Engineer: A lysine on a strand stands out beside the aromatic patch of this site. The target is a YchJ-like middle NTF2-like domain-containing protein from Thermodesulfobacteriota, and its partner is an 81-residue minibinder.

Target: MNTGRNDPCPCGSTRKYKKCCASGEDGGVAIPAQLTPAELVRERGAAFCRGDFAFIYDSYHSDSPFRRTFPNRAEYLRYGASTLCDDFRIRECRILKERIAGKEAQVLFYLDTLYQGERSESFELSLFLLTDRGWRYHSSAKMDRGDFSGVIDDFDWDDFVTENGEISF

Starting design: MTPFDLLVEFFEGLRKYPDAKNLEEAIDRFEKENPEEFEELRKRAANISDKELKNLLNQFGDDMSPFIQIVFKKLGKKKFR

In silico complex, binder last:
């Protein structure tokens, strides 16, 4: 039995598993079309934790800056495990707000990460675009947690400020 | 010139090394086997401010931060946030 690329993860996909689930392979991973943008943020975080880089790639919108960088899916999958290995961990991802306007949506969330021993806390404002197959992640903007003086759960849309004073997608 | 365009062009250069085992090996081979092309990208990176690099990081989810940091570190930039 090939436990690597051709075996679906026990959670019902062809996704790789590294830390928590069975191994996955590249192939036709269907992201449920009904996932809301906030649910997609959570599923991307879960995919990160289990090393499911196929899900990560497929969750990006085809017009995203990410897809310009990695137009070849197999190329990204080759680098994902070695680049995003045990040195990068998501400690917490907390959804704060979501707004949907037609074919665009934004999710505001708090993110606590650890990379090579260095902790980082931030707020992320993520842009999603609606496709025929559901919502896809396009791009983001980030703000350091330390630039907000209140408690995390009170963070609202007007509190999101970058050093440039502008949000650009 | 934008930092995003440089990032894209850098990864285009890495596609010559599909048998590399990881990103850092691919970059090292790029520098060794195509030093003129690599040096051109390094010269362009030298003109990019730390603020512009931070703005580049801010265009992507945190999953791209290690890729971007590795690339620009190899192109001669100091660590940036």
């Amino acid at each position: 039995m090939n436990t690597g690329r051709n075996d679906p993860c026990p959670c019902g996909s062809t996704r790789k598993y590294k830390k928590c689930c069975a191994s996955g392979e590249d192939g036709g991973v269907a992201i449920p079309a009904q996932l809301t943008p906030a649910e997609l943020v959570r599923e991307r975080g879960a995919a990160f934790c289990r090393g499911d880089f196929a899900f990560i790639y497929d969750s990006y919108h085809s017009d995203s800056p990410f897809r310009r960088t990695f137009p070849n899916r197999a190329e990204y999958l080759r680098y994902g495990a070695s680049t995003l290995c045990d040195d990068f961990r998501i400690r917490e991802c907390r959804i704060l707000k979501e707004r949907i306007a037609g074919k665009e949506a934004q999710v505001l969330f708090y993110l606590d990460t650890l990379y090579q021993g260095e902790r980082s806390e931030s707020f992320e404002l993520s842009l999603f675009l609606l496709t025929d197959r559901g919502w896809r992640y396009h791009s983001s903007a980030k703000m350091d947690r330390g630039d907000f003086s209140g408690v995390i759960d009170d963070f609202d849309w007007d509190d999101f400020v970058t050093e440039n004073g502008e949000i650009s997608f | 010139m934008t930092p995003f365009d440089l990032l894209v062009e850098f990864f285009e250069g890495l596609r010559k090394y599909p048998d590399a085992k990881n990103l850092e090996e691919a970059i090292d081979r790029f520098e060794k086997e195509n030093p003129e092309e690599f040096e051109e990208l390094r010269k362009r990176a030298a003109n990019i401010s730390d603020k512009e690099l931070k703005n580049l990081l801010n265009q992507f989810g945190d999953d791209m931060s290690p890729f971007i940091q590795i690339v620009f570190k190899k192109l001669g930039k100091k660590k940036f946030r």

Analyst: Every structure and binding outcome here is a computed prediction, not a measurement.

Engineer: The first mutant has R15F and P66V. Binder R15, in helix 1, salt-bridges target E75, touches P71 and hydrogen-bonds to the T69 backbone. P66, in helix 5, meets target L84 and Y115. True or false: this binds less well than the start.

Analyst: True, it is predicted to bind far less well. F15 lies against target F70, P71, N72, E75 and Y79, while V66 keeps the proline's partners. Losing the arginine's polar bonds may be the cost, though neither substitution is isolated.

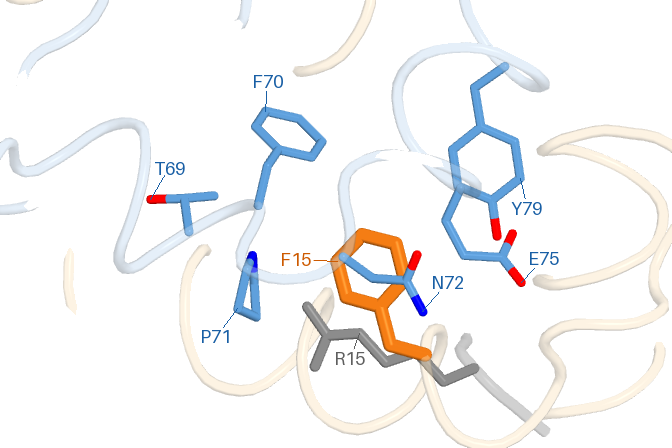
R15F near target T69, P71 and E75, with the old side chain gray, the new one orange and target residues blue. These views use one predicted model apiece and draw its polar contacts as dashes; the discussion ignores those that don't recur across predictions.

Engineer: Binder M64, in helix 5, rests on target F66 and F70. Does M64R weaken or strengthen the grip?

Analyst: It greatly weakens the predicted grip. R64 lies instead against target F48 and F88, close to that strand lysine, K142. A positive charge probably suits neither the aromatic patch nor the lysine.

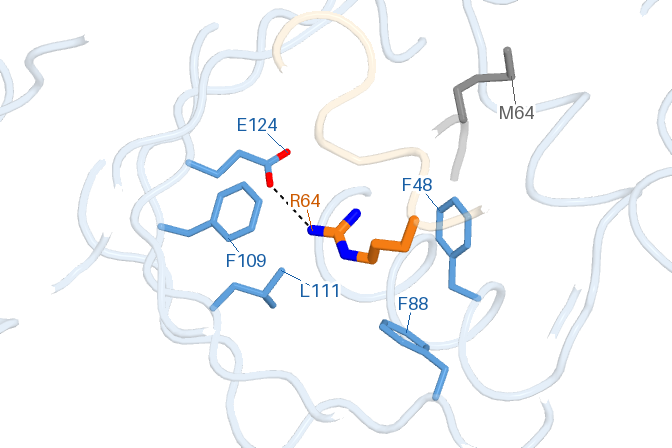
M64R near target F48 and F88, with the old binder laid onto the new pose.

Engineer: Binder D63, in helix 5, salt-bridges target R44, hydrogen-bonds to Y60 and touches F48. Is binding impaired by D63L?

Analyst: Yes, predicted binding is impaired. L63 contacts target R44, F48 and I90, but nonpolar packing apparently cannot make up for the carboxylate's bonds.

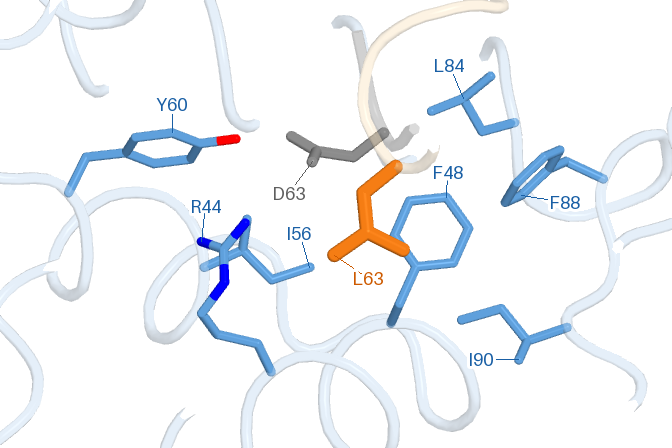
D63L among target R44, F48, Y60 and I90.

Engineer: Binder Q59, in helix 4, only grazes target S139 and S140. Rate Q59S for binding.

Analyst: Beneficial, the prediction says, so this becomes the running best. S59 hardly meets the target, but binder N58 gains a backbone-to-backbone hydrogen bond with target K142, and the G61 backbone bonds to target S140. The smaller side chain may let its neighbours settle against the strand.

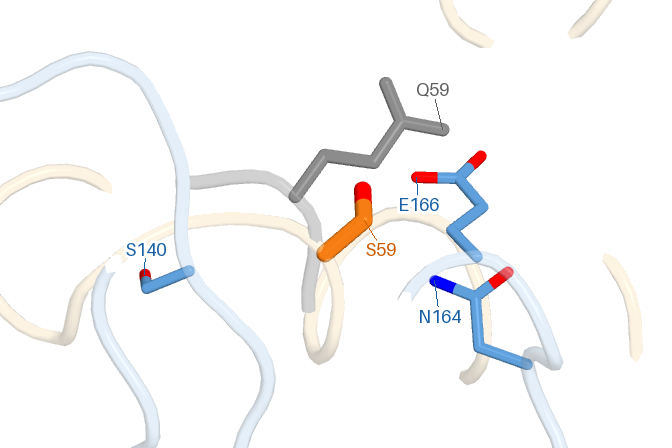
Q59S beside target S140 and N164.

Engineer: Take R15K with N22L. Binder R15 holds target T69, P71 and E75, and loop residue N22 brushes target Y79 and S82. True or false: this binds less well than the running best.

Analyst: True, it is predicted to fare far worse, with no reliable placement to read contacts from. Lysine keeps the charge but may miss arginine's bonding geometry, or the leucine may be responsible.

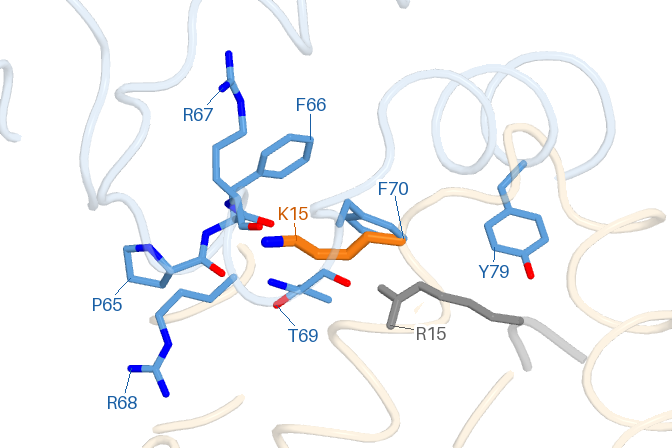
R15K laid onto the earlier design's pose, near target T69, F70 and Y79.

Engineer: Binder K51, in helix 4, skims target E163, while M64 sits on target F66 and F70. Do K51F and M64I weaken or strengthen the grip?

Analyst: They weaken it sharply in the prediction. F51 finds no steady partner, I64 retains only target F66, and both recently gained strand bonds disappear. Branched isoleucine may fit the patch poorly, though K51F could contribute.

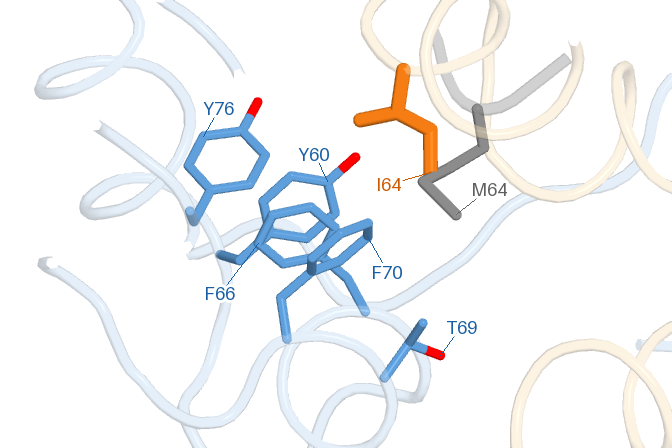
M64I beside target F66 and F70.

Engineer: Binder loop residue P18 lightly touches target R78, and N58, in helix 4, pairs backbones with target K142. Is binding impaired by P18F with N58H?

Analyst: Yes, severely, as modelled. F18 meets target E75, R78 and Y79, with a backbone bond to R78. H58 touches target K142 without the backbone pairing, and binder G61 loses its bond to target S140. Disturbing the strand contacts may outweigh the added packing, but either substitution could be at fault.

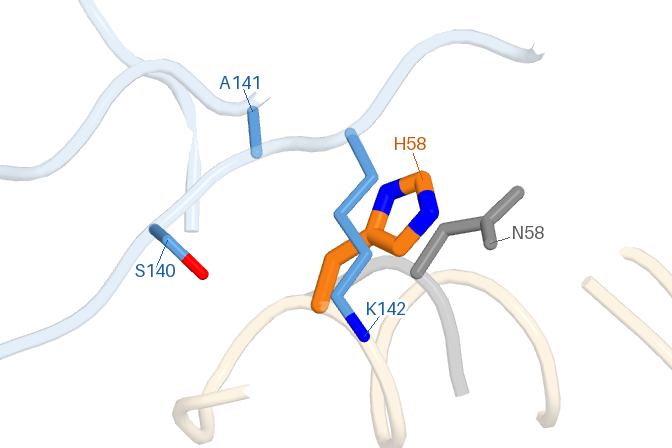
N58H beside target S140, A141 and K142.

Engineer: In helix 5, binder D62 salt-bridges target K142, hydrogen-bonds to T113 and touches F88 and L111. Binder P66 meets target L84, F88 and Y115. Rate D62A with P66V.

Analyst: Beneficial, by prediction, and both are carried forward. A62 touches just target F88, and V66 keeps the proline's contacts. Binder D63 gains a hydrogen bond to target Y76 and loses its R44 salt bridge. Removing a charge from hydrophobic surroundings may help, as may removing a helical proline. P66V also appears in the first mutant, so it guarantees nothing.

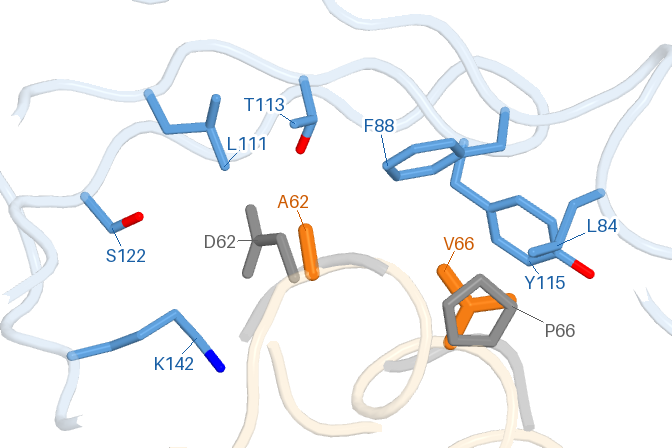
D62A and P66V among target L84, F88, Y115 and K142.

Engineer: Consider N55S with G61N. Binder N55, in helix 4, grazes target E163 and N164, and loop residue G61 bonds through its backbone to target S140. True or false: this binds less well than the running best.

Analyst: False; it is expected to bind about as well, and the running best stays. N61 adds hydrogen bonds to target Y60 and Y137, while S55 remains peripheral. The new bonds may only repay the cost of displacing water.

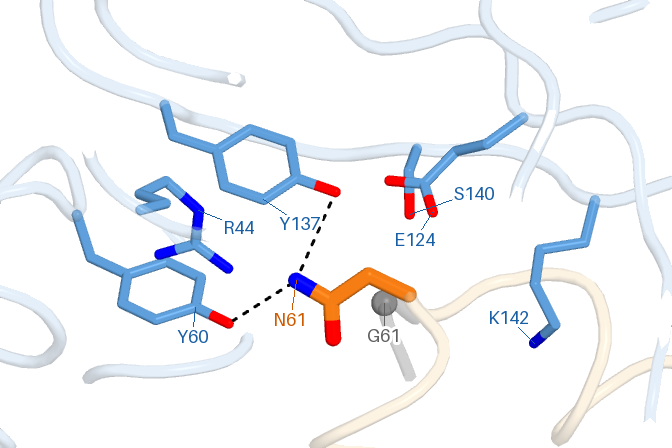
G61N near target Y60, Y137 and S140.

Engineer: Binder N47, in helix 3, has no steady partner. F67, in helix 5, nestles among target F70, Y76, Y79, T83 and L84. Do N47K and F67L weaken or strengthen the grip?

Analyst: Neither; the computed grip is essentially unchanged, and they are not kept. K47 stays uninvolved, and L67 retains target F70, T83 and L84, which suggests that a smaller hydrophobic side chain suffices.

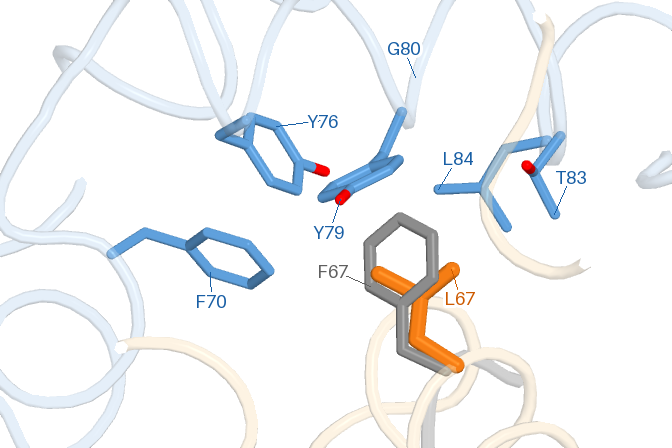
F67L among target F70, Y76, Y79, T83 and L84.

Engineer: Binder P18 still skims target R78, and M64 now covers target F66, T69 and F70. Is binding impaired by P18Y with M64W?

Analyst: Yes, predicted binding is heavily impaired. Y18 touches target E75 and bonds through its backbone to R78. W64 keeps target F66 and F70 but loses T69, and binder F11 leaves target Y79. Tryptophan may be too bulky, although an aromatic residue at binder position 18 again accompanies a large loss.

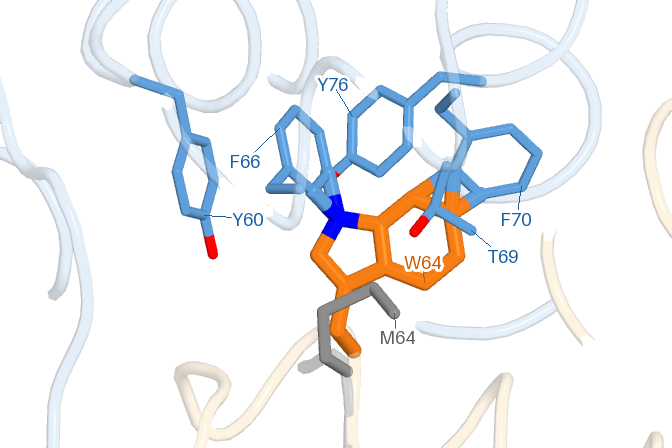
M64W beside target F66, T69 and F70.

Engineer: Binder F4, in helix 1, leans on target P65 and R68, and the terminal R81 brushes target R119 and S120. Rate F4E with R81K.

Analyst: Neutral, by prediction, so the running best stands. E4 gives up target P65 but salt-bridges R68, and K81 has no lasting contact. Charge pairing plausibly offsets the lost packing.

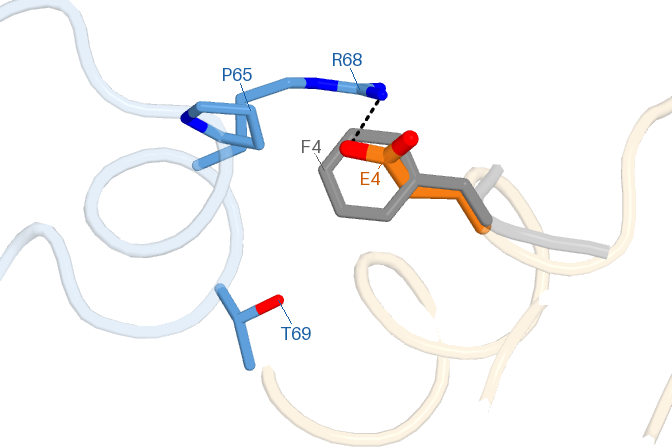
F4E near target P65, R68 and T69.

Engineer: Now F4N with N22I. Binder F4 touches target P65 and R68, and N22 rests against target S82. True or false: this binds less well than the running best.

Analyst: True, predicted binding is far poorer, and the pose is too uncertain to interpret. Both mutants with a hydrophobic residue at binder position 22 end this way, which casts suspicion there, but each carries another substitution.

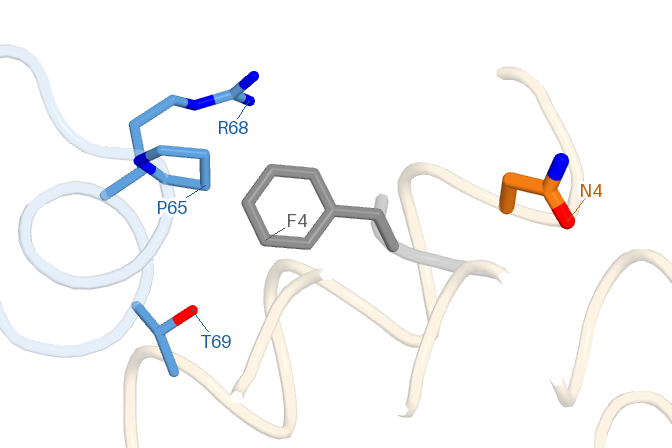
F4N laid onto the earlier design's pose, near target P65, R68 and T69.

Engineer: Binder L57, in helix 4, and loop residue F60 both make backbone hydrogen bonds to target K142, and F60 also touches target P65. Do L57I and F60H weaken or strengthen the grip?

Analyst: They strengthen the predicted grip, and both join the running best. I57 and H60 keep those bonds, while the P65 contact goes. Binder V8 gains target R68, but L7 loses target T69 and G61 its bond to target S140. These contacts do not explain the gain.

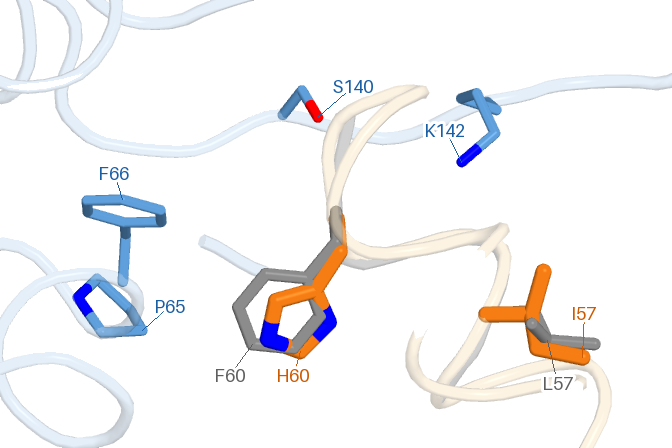
F60H and L57I near target P65, F66, S140 and K142.

Engineer: Binder L7, in helix 1, now scarcely reaches target T69, while M64 covers target F66, T69 and F70. Is binding impaired by L7H with M64Y?

Analyst: No, it is predicted to be preserved, and the running best stays. Both new side chains hydrogen-bond to target T69, and Y64 keeps all the methionine's partners. Covering that whole patch may be what counts, since arginine, isoleucine and tryptophan each miss some or all of it.

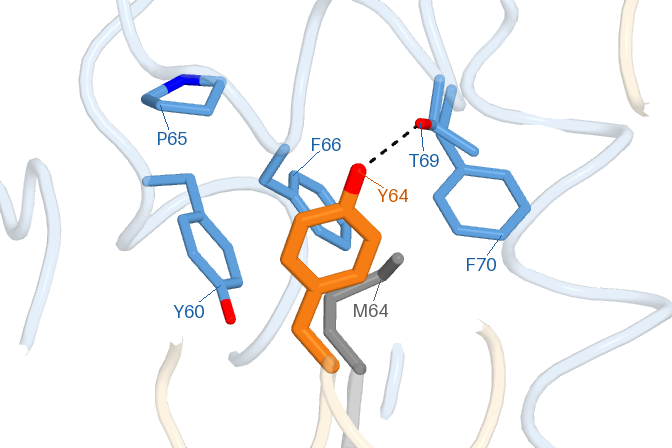
M64Y beside target F66, T69 and F70.

Engineer: Binder G61 now has only glancing contact with target E124, Y137, S140 and K142. Rate G61S.

Analyst: Neutral, as modelled, and it is not kept. S61 touches target Y137, hydrogen-bonds to Y60 and restores the backbone bond to S140. Binder D63 loses its own bond to target Y60, so the changes may cancel.

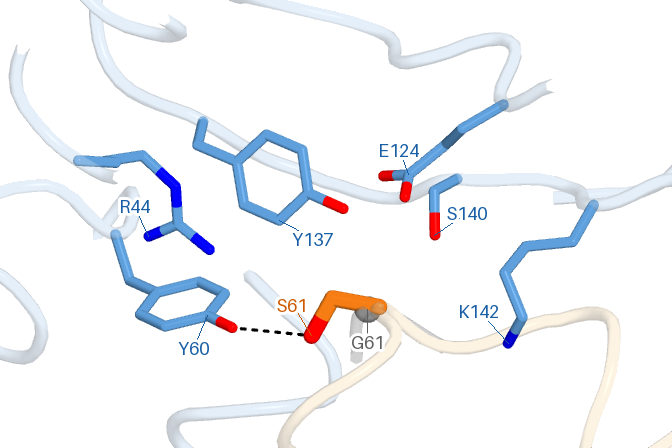
G61S near target Y60, Y137 and S140.

Engineer: Which design is best overall?

Analyst: The one carrying Q59S, D62A, P66V, L57I and F60H. It is predicted to bind far better than the start, with a confidently modelled interface.

Final design: MTPFDLLVEFFEGLRKYPDAKNLEEAIDRFEKENPEEFEELRKRAANISDKELKNLINSHGADMSVFIQIVFKKLGKKKFR

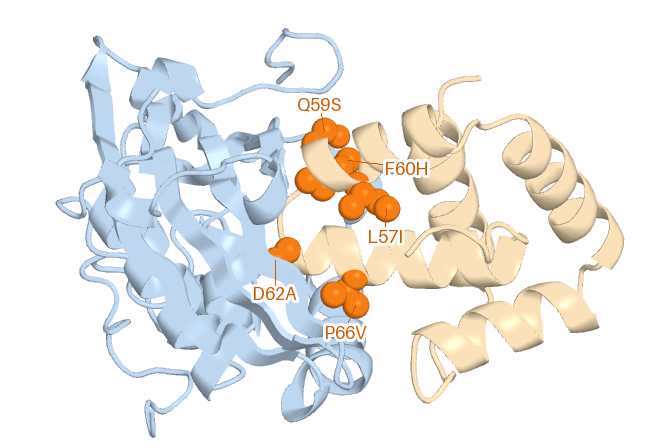
The whole final complex, with the target pale blue, the binder pale orange and side chains that differ from the start as orange spheres.

Engineer: What does this target want from a binder?

Analyst: The predictions favor hydrophobic cover on its helices. Binder F11 meets target F70 and Y79, methionine or tyrosine at binder 64 spans target F66, T69 and F70, and phenylalanine or leucine at binder 67 reaches target T83 and L84. Binder A62 and V66, favored as a pair, face target F88.

They also favor backbone hydrogen bonds from binder I57, N58 and H60 to target K142, with a small serine at binder 59. Polar anchors complete the interface: binder D63 bonds to target Y60 and Y76, and binder R15 pairs with target E75. Extra hydrogen bonds from binder 61 bring no predicted gain.

The clearest things to avoid in the binder are arginine at 64 and leucine at 63. On weaker evidence, from paired substitutions, the predictions also disfavor replacing R15, histidine at 58, isoleucine or tryptophan at 64, aromatics at 18 and hydrophobic residues at 22.